# A Minibinder Against an ATPase: Strands, Loops and a Helix

Target, an ATPase from Galactobacter valiniphilus (possibly one domain of it): MVHRVIVSVPPEAADRVLTARIGEWWPLEGHGVFGVGASVGFRAGAIVETSPSGEESVWGTVMDHVPGRWLEATWHPGGAPAGATRLSVRLASVPVATADGMVEGTEVRLEHSGWERRDDAPEARADYERGWPGVLERFALFAARSA

Starting design, a minibinder of 80 residues: QEELAAIELNGRLVEVEVSPDGAPGAALRMDVDVSDVRSPEDRRFIRKALRDFARYLDADAVSEPEDDDERITIQIRRRR

Co-folded model of the target and the binder:
Amino acid sequence: MVHRVIVSVPPEAADRVLTARIGEWWPLEGHGVFGVGASVGFRAGAIVETSPSGEESVWGTVMDHVPGRWLEATWHPGGAPAGATRLSVRLASVPVATADGMVEGTEVRLEHSGWERRDDAPEARADYERGWPGVLERFALFAARSA
Amino acid sequence: QEELAAIELNGRLVEVEVSPDGAPGAALRMDVDVSDVRSPEDRRFIRKALRDFARYLDADAVSEPEDDDERITIQIRRRR
Repeated sequence: MVHRVIVSVPPEAADRVLTARIGEWWPLEGHGVFGVGASVGFRAGAIVETSPSGEESVWGTVMDHVPGRWLEATWHPGGAPAGATRLSVRLASVPVATADGMVEGTEVRLEHSGWERRDDAPEARADYERGWPGVLERFALFAARSA
Repeated sequence: QEELAAIELNGRLVEVEVSPDGAPGAALRMDVDVSDVRSPEDRRFIRKALRDFARYLDADAVSEPEDDDERITIQIRRRR
């Protein structure tokens, strides 16, 4: 599946929001393993959610990252690596017209693939089709306020 | 799907649909869905933003059809 959002900051800034600052915007209450009170971040080549008591859940492992250009990672929140799907994120510069003139924004394209590896693929895929738009909207709103 | 663009309106982004006309030369049509944009001031801003895109692309405006309830449009031609 493919989802897309545009943000009003340049690609390297969008990448930092997406990765280094993921814990500031990711909606853990509805989209986390531990949920409310936890934190999430990129650490040692992985995306890790940490509970308030210090328990860790690895959401995925970074396979490749070129800041401002692309990020590829395995994706298995709440599951084992053996059943992981794949996220492929591409960033590209786009023009944005604002009240103060033209600025550089970023198109962020998220491809979520590798569903054949999951036993529950139809249900999980349907859940993510419904879930990704809201997550990406949170990302875009945060990027606009915090760049 | 050749070019992507957006307009920042009231703290959010509104997408600009960019489509080639298929006409000779580099003619482009830029459209914004304004079905949910009710404010006359916001609609005027969108029209201004489309003109700003034409200048950004070093393009001549060919036609600016009258706005309707659903769309604001500019047709442009790049120089060369």

The structures and the changes in binding described here all come from computational models; none has been measured in an experiment.

## The first strand and the turn after it

What does Gly11Pro do to the starting design? Gly11 sits in the binder's loop between its first two strands and has no lasting contact with the target.

Result: Predicted affinity falls sharply, and the starting design remains the current lead. The model no longer settles on a trustworthy placement for the variant, so there are no new contacts to read. Proline is much more rigid than glycine, which may not suit this turn, but the contacts cannot confirm that.

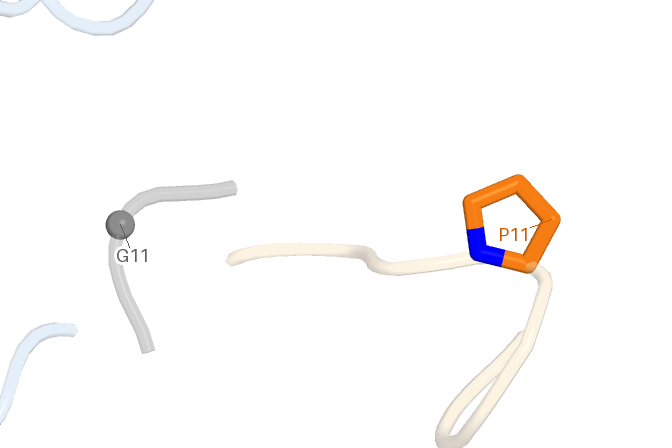
Close-up of Gly11Pro laid onto the earlier design's pose, with the old side chain gray, the new one orange and target residues blue, though none is close enough to be drawn. Here and below, any dashes link polar atoms that lie close in one sampled model; the text follows the consensus of the predictions, so the two can differ.

What if Ile7 becomes glutamate? This residue is on the binder's first strand, where it makes only light contact with the target's Val96 and Ala97.

Result: Ile7Glu is expected to be a much weaker binder, so the current lead is unchanged. Its placement against the target is no longer confident. The likely problem is polarity: the mutation puts a charge where a greasy side chain had been, beside nonpolar target residues.

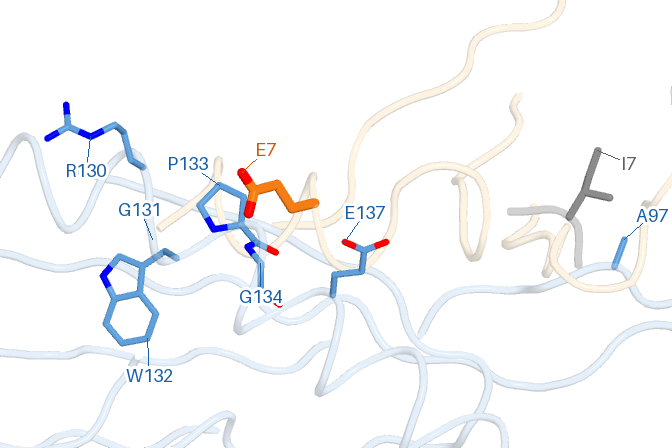
Close-up of Ile7Glu laid onto the earlier design's pose, with target residues including Ala97, Arg130, Trp132 and Glu137.

## The first helix

Ala49 lies on the binder's first helix and just reaches the target's Ala97. How does the design respond to Ala49Trp?

Result: The variant is expected to be a weaker binder, and it is set aside. The predicted complex loses its confident arrangement. Tryptophan is far larger than alanine, so crowding against the target is a reasonable suspicion.

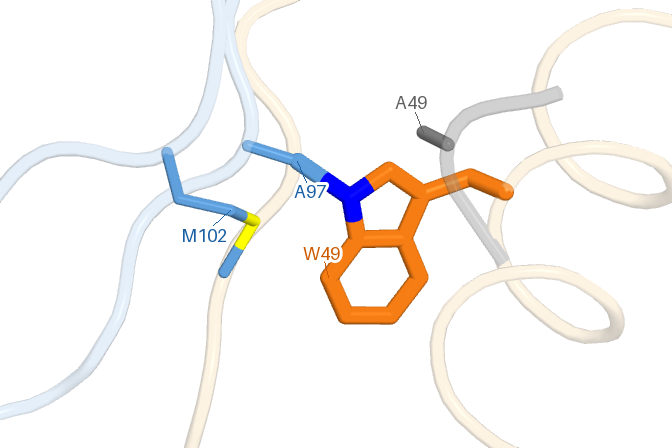
Close-up of Ala49Trp, with the target's Ala97 and Met102.

One helical turn further on, Asp52 has slight contact with the target's Met102. What follows from Asp52Pro?

Result: Predicted affinity hardly moves, and the current lead stays in place. Pro52 now rests against Met102, a fuller contact than aspartate made. Two nonpolar side chains meeting there may offset whatever the swap costs.

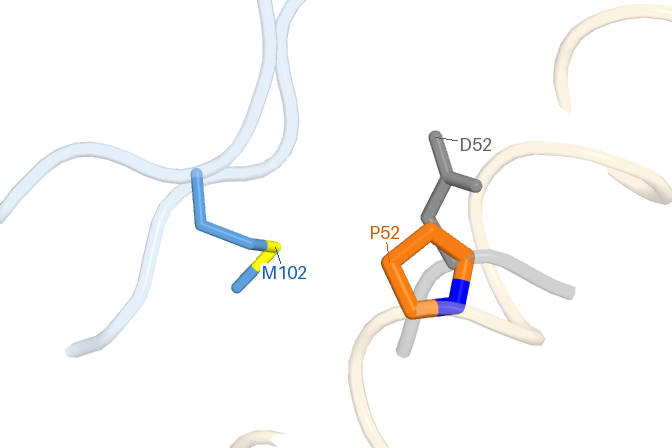
Close-up of Asp52Pro, with the target's Met102.

## The tail

The binder ends in a run of arginines, and the last of them, Arg80, has no steady contact with the target. Does Arg80Gln matter?

Result: Predicted affinity rises, and the variant becomes the current lead, so Gln80 is carried forward. The new side chain does not touch the target steadily either. The mutation removes a positive charge, but the contacts do not explain why that should help.

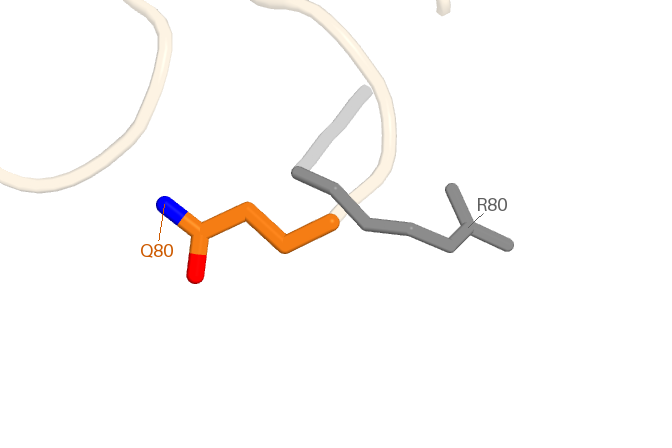
Close-up of Arg80Gln, with no target residue close enough to be drawn.

## The paired strands

Glu8, on the binder's first strand, shares a backbone hydrogen bond with the target's Ala97, and its side chain lies against Thr98. What does the shorter acid do in Glu8Asp?

Result: The two designs are predicted to bind about equally well, and the lead keeps Glu8. Asp8 retains both the backbone hydrogen bond and the contact with Thr98. The charge is the same and the contacts survive, which probably accounts for the small effect.

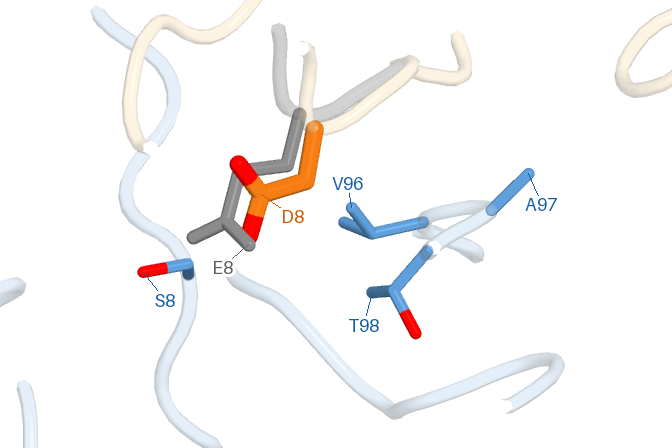
Close-up of Glu8Asp, with the target's Ser8, Val96, Ala97 and Thr98.

On the second strand, the binder's Glu15 forms a salt bridge with the target's Arg4 and also touches Ile6. What happens when Glu15Trp trades that charge for a large aromatic ring?

Result: No clear change in predicted affinity, and Glu15 stays in the lead. The salt bridge is gone, but Trp15 lies across the target's Arg4, Val5 and Ile6. Its broad surface plausibly makes up for the lost charge pairing.

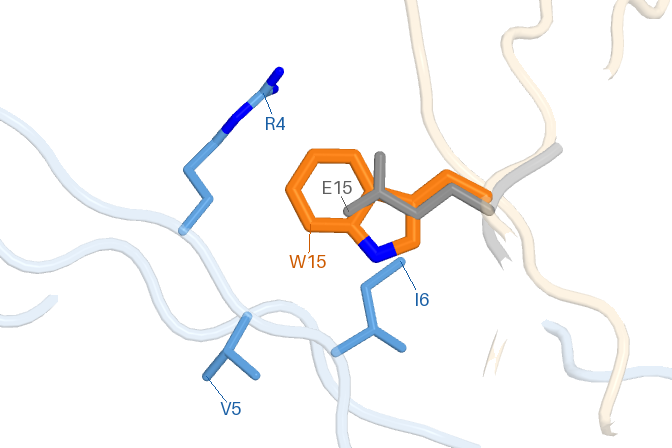
Close-up of Glu15Trp, with the target's Arg4, Val5 and Ile6.

## Second strand and helix together

Now two mutations arrive at once, Leu13Met/Asp52Met. Leu13, on the binder's second strand, contacts the target's Ile6, Val7 and Ser8; Asp52, on the helix, has only its slight contact with Met102. What does the pair do?

Result: The variant is expected to be a stronger binder and becomes the current lead, carrying Met13 and Met52. Met13 touches Ile6, Ser8 and Val96, while Met52 reaches Ala97, Gly101 and Met102. Elsewhere, the binder's Leu4 loses Arg4 and its Ala6 loses Val96. The added nonpolar contact at position 52 may contribute, but the mutations came together and neither can be credited alone.

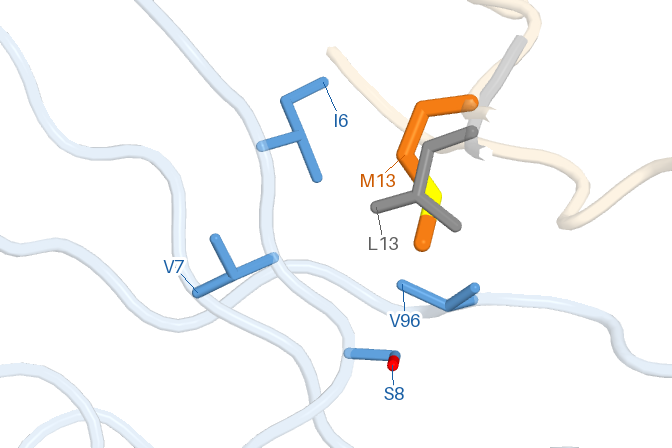
Close-up of Leu13Met, with the target's Ile6, Val7, Ser8 and Val96.

What does Glu8His/Met52Ala do to this lead? Glu8 now hydrogen-bonds to the target's Ser8, in addition to its backbone hydrogen bond with Ala97 and its contact with Thr98. Met52 covers the target's Ala97, Gly101 and Met102.

Result: Predicted affinity falls, and both mutations are dropped. His8 keeps the partners Ala97 and Thr98 but not the hydrogen bond to Ser8. Ala52 is left with a faint contact to Met102, although the binder's Leu4 picks up Val94. The shorter side chain at position 52 probably gives up useful surface, but the pair cannot be separated.

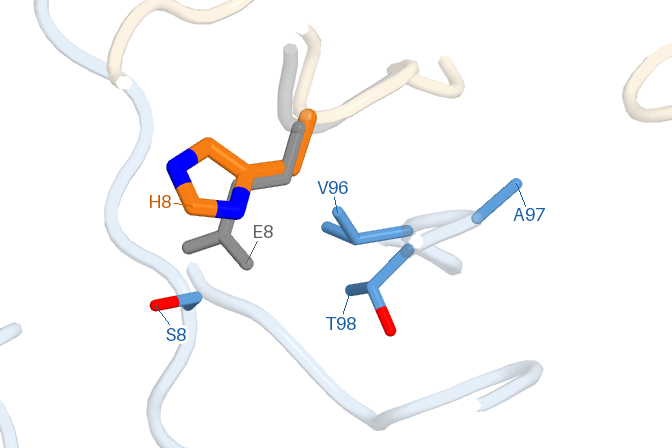
Close-up of Glu8His, with the target's Ser8, Val96, Ala97 and Thr98.

Consider next a triple, Glu8Leu/Pro24Ser/Phe53Ile. Glu8 has the contacts just described. Pro24, in a binder loop, has no steady target contact. Phe53, on the helix, lies against the target's Pro95, Val96, Ala97 and Met102. Does the combination help or hurt?

Result: Predicted affinity rises, and all three mutations enter the current lead. Leu8 keeps the backbone hydrogen bond with Ala97 and the contact with Thr98, but loses the hydrogen bond to Ser8. Ser24 still touches nothing steadily, and Ile53 retains only Ala97 and Met102. Around them, the binder's Leu4 gains Val94 and Ala6 gains Val96, while Ala5 loses Pro95. The smaller Ile53 may let the strand sit closer, but that is a guess, and no single mutation earns the credit.

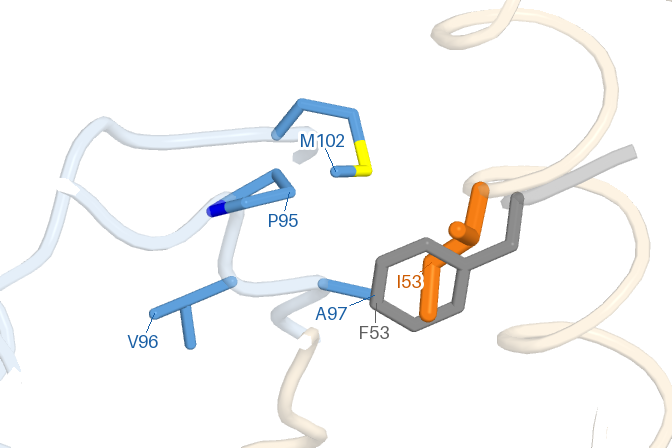
Close-up of Phe53Ile, with the target's Pro95, Val96, Ala97 and Met102.

## The strand's start and the outlying loops

Glu3, near the start of the binder's first strand, has no lasting contact with the target. What does Glu3Gln change?

Result: Almost nothing in predicted affinity, and the lead keeps Glu3. Gln3 makes no steady contact either, although the neighboring Ala5 regains the target's Pro95. With neither side chain engaged, losing the charge seems to matter little.

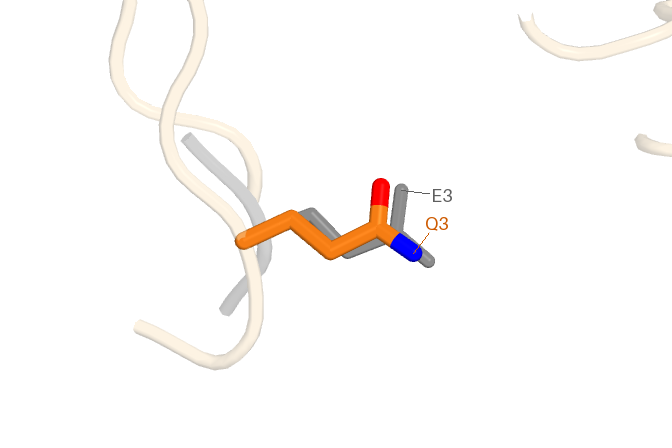
Close-up of Glu3Gln, with no target residue close enough to be drawn.

Asp68 belongs to a binder loop that does not contact the target steadily. What should we expect of Asp68Thr?

Result: A large predicted loss of affinity, leaving the current lead as it was. The variant has no reliable placement on the target. Since Asp68 was not part of the interface, the contacts do not explain the size of the loss.

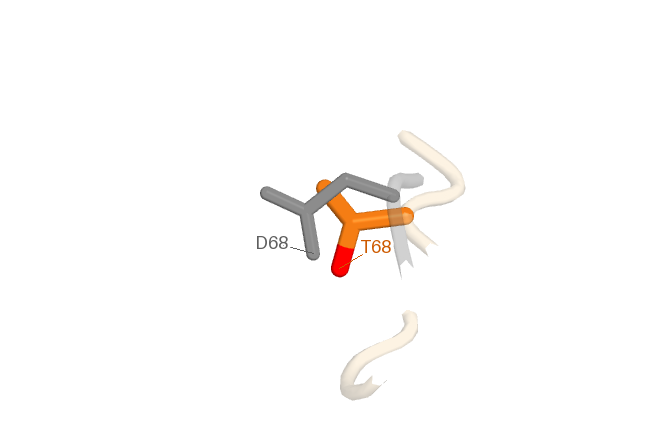
Close-up of Asp68Thr laid onto the earlier design's pose, with no target residue close enough to be drawn.

How does Met30Leu/Asp58Asn/Asp67Glu fare? Met30 is on the binder's third strand, Asp58 and Asp67 are in loops, and none of the three has a steady target contact.

Result: The triple is expected to be a far weaker binder, and none of it is kept. Once again the modelled complex is not dependable. The contacts offer no reason, and the three mutations cannot be told apart.

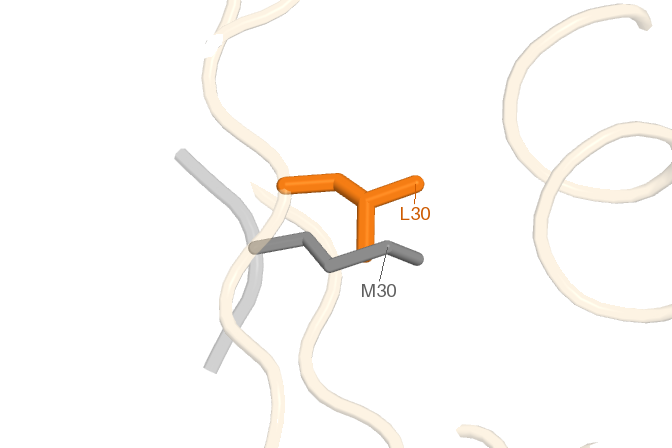
Close-up of Met30Leu laid onto the earlier design's pose, with no target residue close enough to be drawn.

## Back to the strands and the helix

Leu4Val/Ala6Met/Met52Asn alters three contact residues. On the binder's first strand, Leu4 touches the target's Ile6, Val94 and Glu107, while Ala6 touches Ile6 and Val96 and shares backbone hydrogen bonds with Pro95 and Ala97. Helical Met52 covers Ala97, Gly101 and Met102. How does the variant compare?

Result: Predicted affinity drops steeply, and the current lead survives intact. The model finds no arrangement it can trust. A size mismatch is one possible cause, since the mutations shorten Leu4 and enlarge Ala6, but the share of each is unknown.

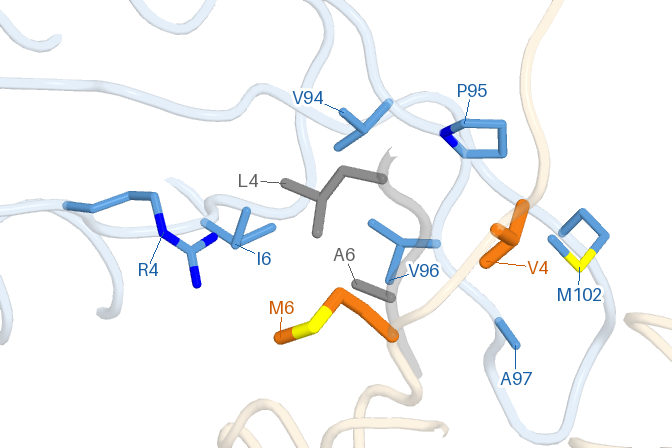
Close-up of Ala6Met and Leu4Val, with target residues including Ile6, Val94, Pro95, Val96 and Ala97.

What of Arg44Ala/Ala49Met on the helix? Arg44 has no steady target contact, and Ala49 only grazes the target's Ala97.

Result: The variant and the lead are predicted to bind about equally, so the lead stays. Ala44 remains free of the target. Met49 gains contact with Ala97 and Thr98, while the binder's Phe45 loses Thr98. One contact may simply be replacing another.

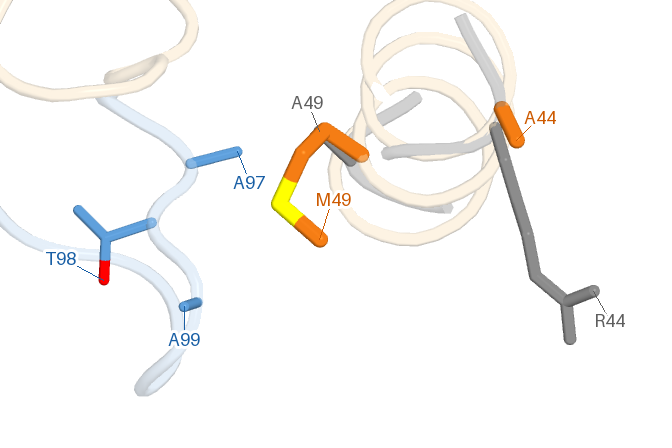
Close-up of Ala49Met and Arg44Ala, with the target's Ala97, Thr98 and Ala99.

Finally, how does the lead respond to Ala5Gly/Glu15Lys? Ala5, on the first strand, lightly meets the target's Val94 and Pro95. Glu15 holds its salt bridge with Arg4 and its contact with Ile6.

Result: The variant is expected to be a weaker binder, and neither mutation is retained. Gly5 keeps the same light contacts, but Lys15 has no steady partner. The binder's Leu4 loses Ile6, Val94 and Glu107, while Glu3 moves in against Ile6 and Val94, with its negative charge near that of Glu107. Lysine probably repels the target's Arg4, though the effect of Gly5 is not isolated.

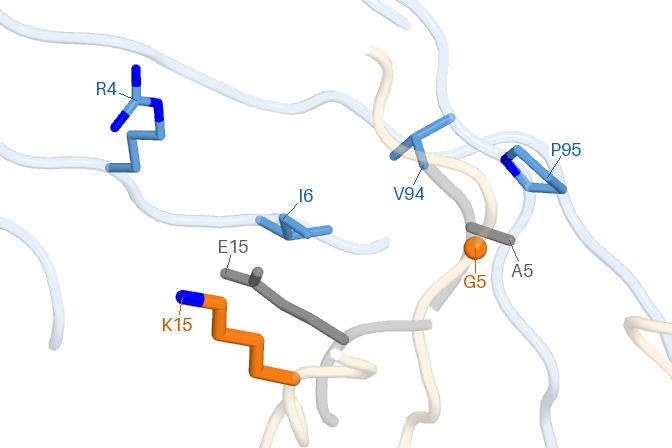
Close-up of Ala5Gly and Glu15Lys, with the target's Arg4, Ile6, Val94 and Pro95.

## The whole interface

The best design overall is the lead that entered that last comparison. It differs from the start by Glu8Leu, Leu13Met, Pro24Ser, Asp52Met, Phe53Ile and Arg80Gln, and is predicted to bind far more strongly than the starting design.

Final design: QEELAAILLNGRMVEVEVSPDGASGAALRMDVDVSDVRSPEDRRFIRKALRMIARYLDADAVSEPEDDDERITIQIRRRQ

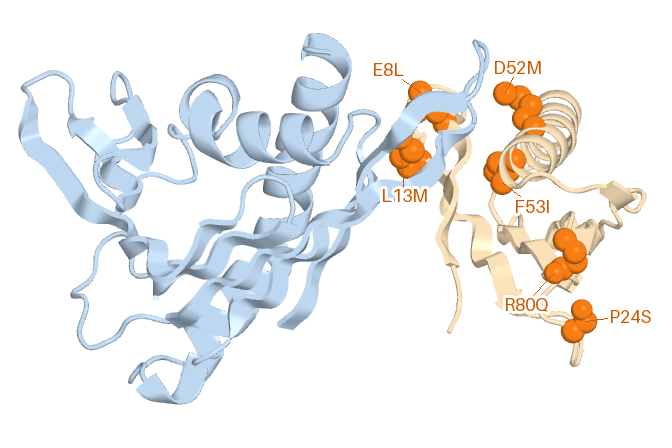
The whole final complex, with the target pale blue, the binder pale orange and the side chains that differ from the start shown as orange spheres.

## What this target wants from a binder

The predictions favor a binder strand lying along the target's Pro95 to Thr98, with a helix covering Ala97 to Met102. On the first strand, Leu4 and Ala6 supply nonpolar contact, and Ala6 and Leu8 add backbone hydrogen bonds. Positions 4 and 6 were changed only together with position 52, so their exact needs remain uncertain. Ile7 should stay nonpolar: glutamate alone is predicted to be very costly. Position 8 is more forgiving, since aspartate matches glutamate, and leucine belongs to a successful triple.

On the second strand, Met13 meets a mostly nonpolar patch. Position 15, facing the target's Arg4, accepts glutamate or tryptophan about equally, while lysine appears only in a weaker pair. On the helix, position 52 seems to favor a long, nonpolar side chain such as methionine; alanine and asparagine both occur in weaker combinations. Ile53 and Tyr56 add nonpolar contact beside it. Position 49 is best kept clear of tryptophan, although methionine is tolerated alongside Ala44.

Residues away from the target still deserve care. Gly11 and Asp68 are each predicted to be costly to replace, while Arg80Gln helps, and the contacts explain none of these effects.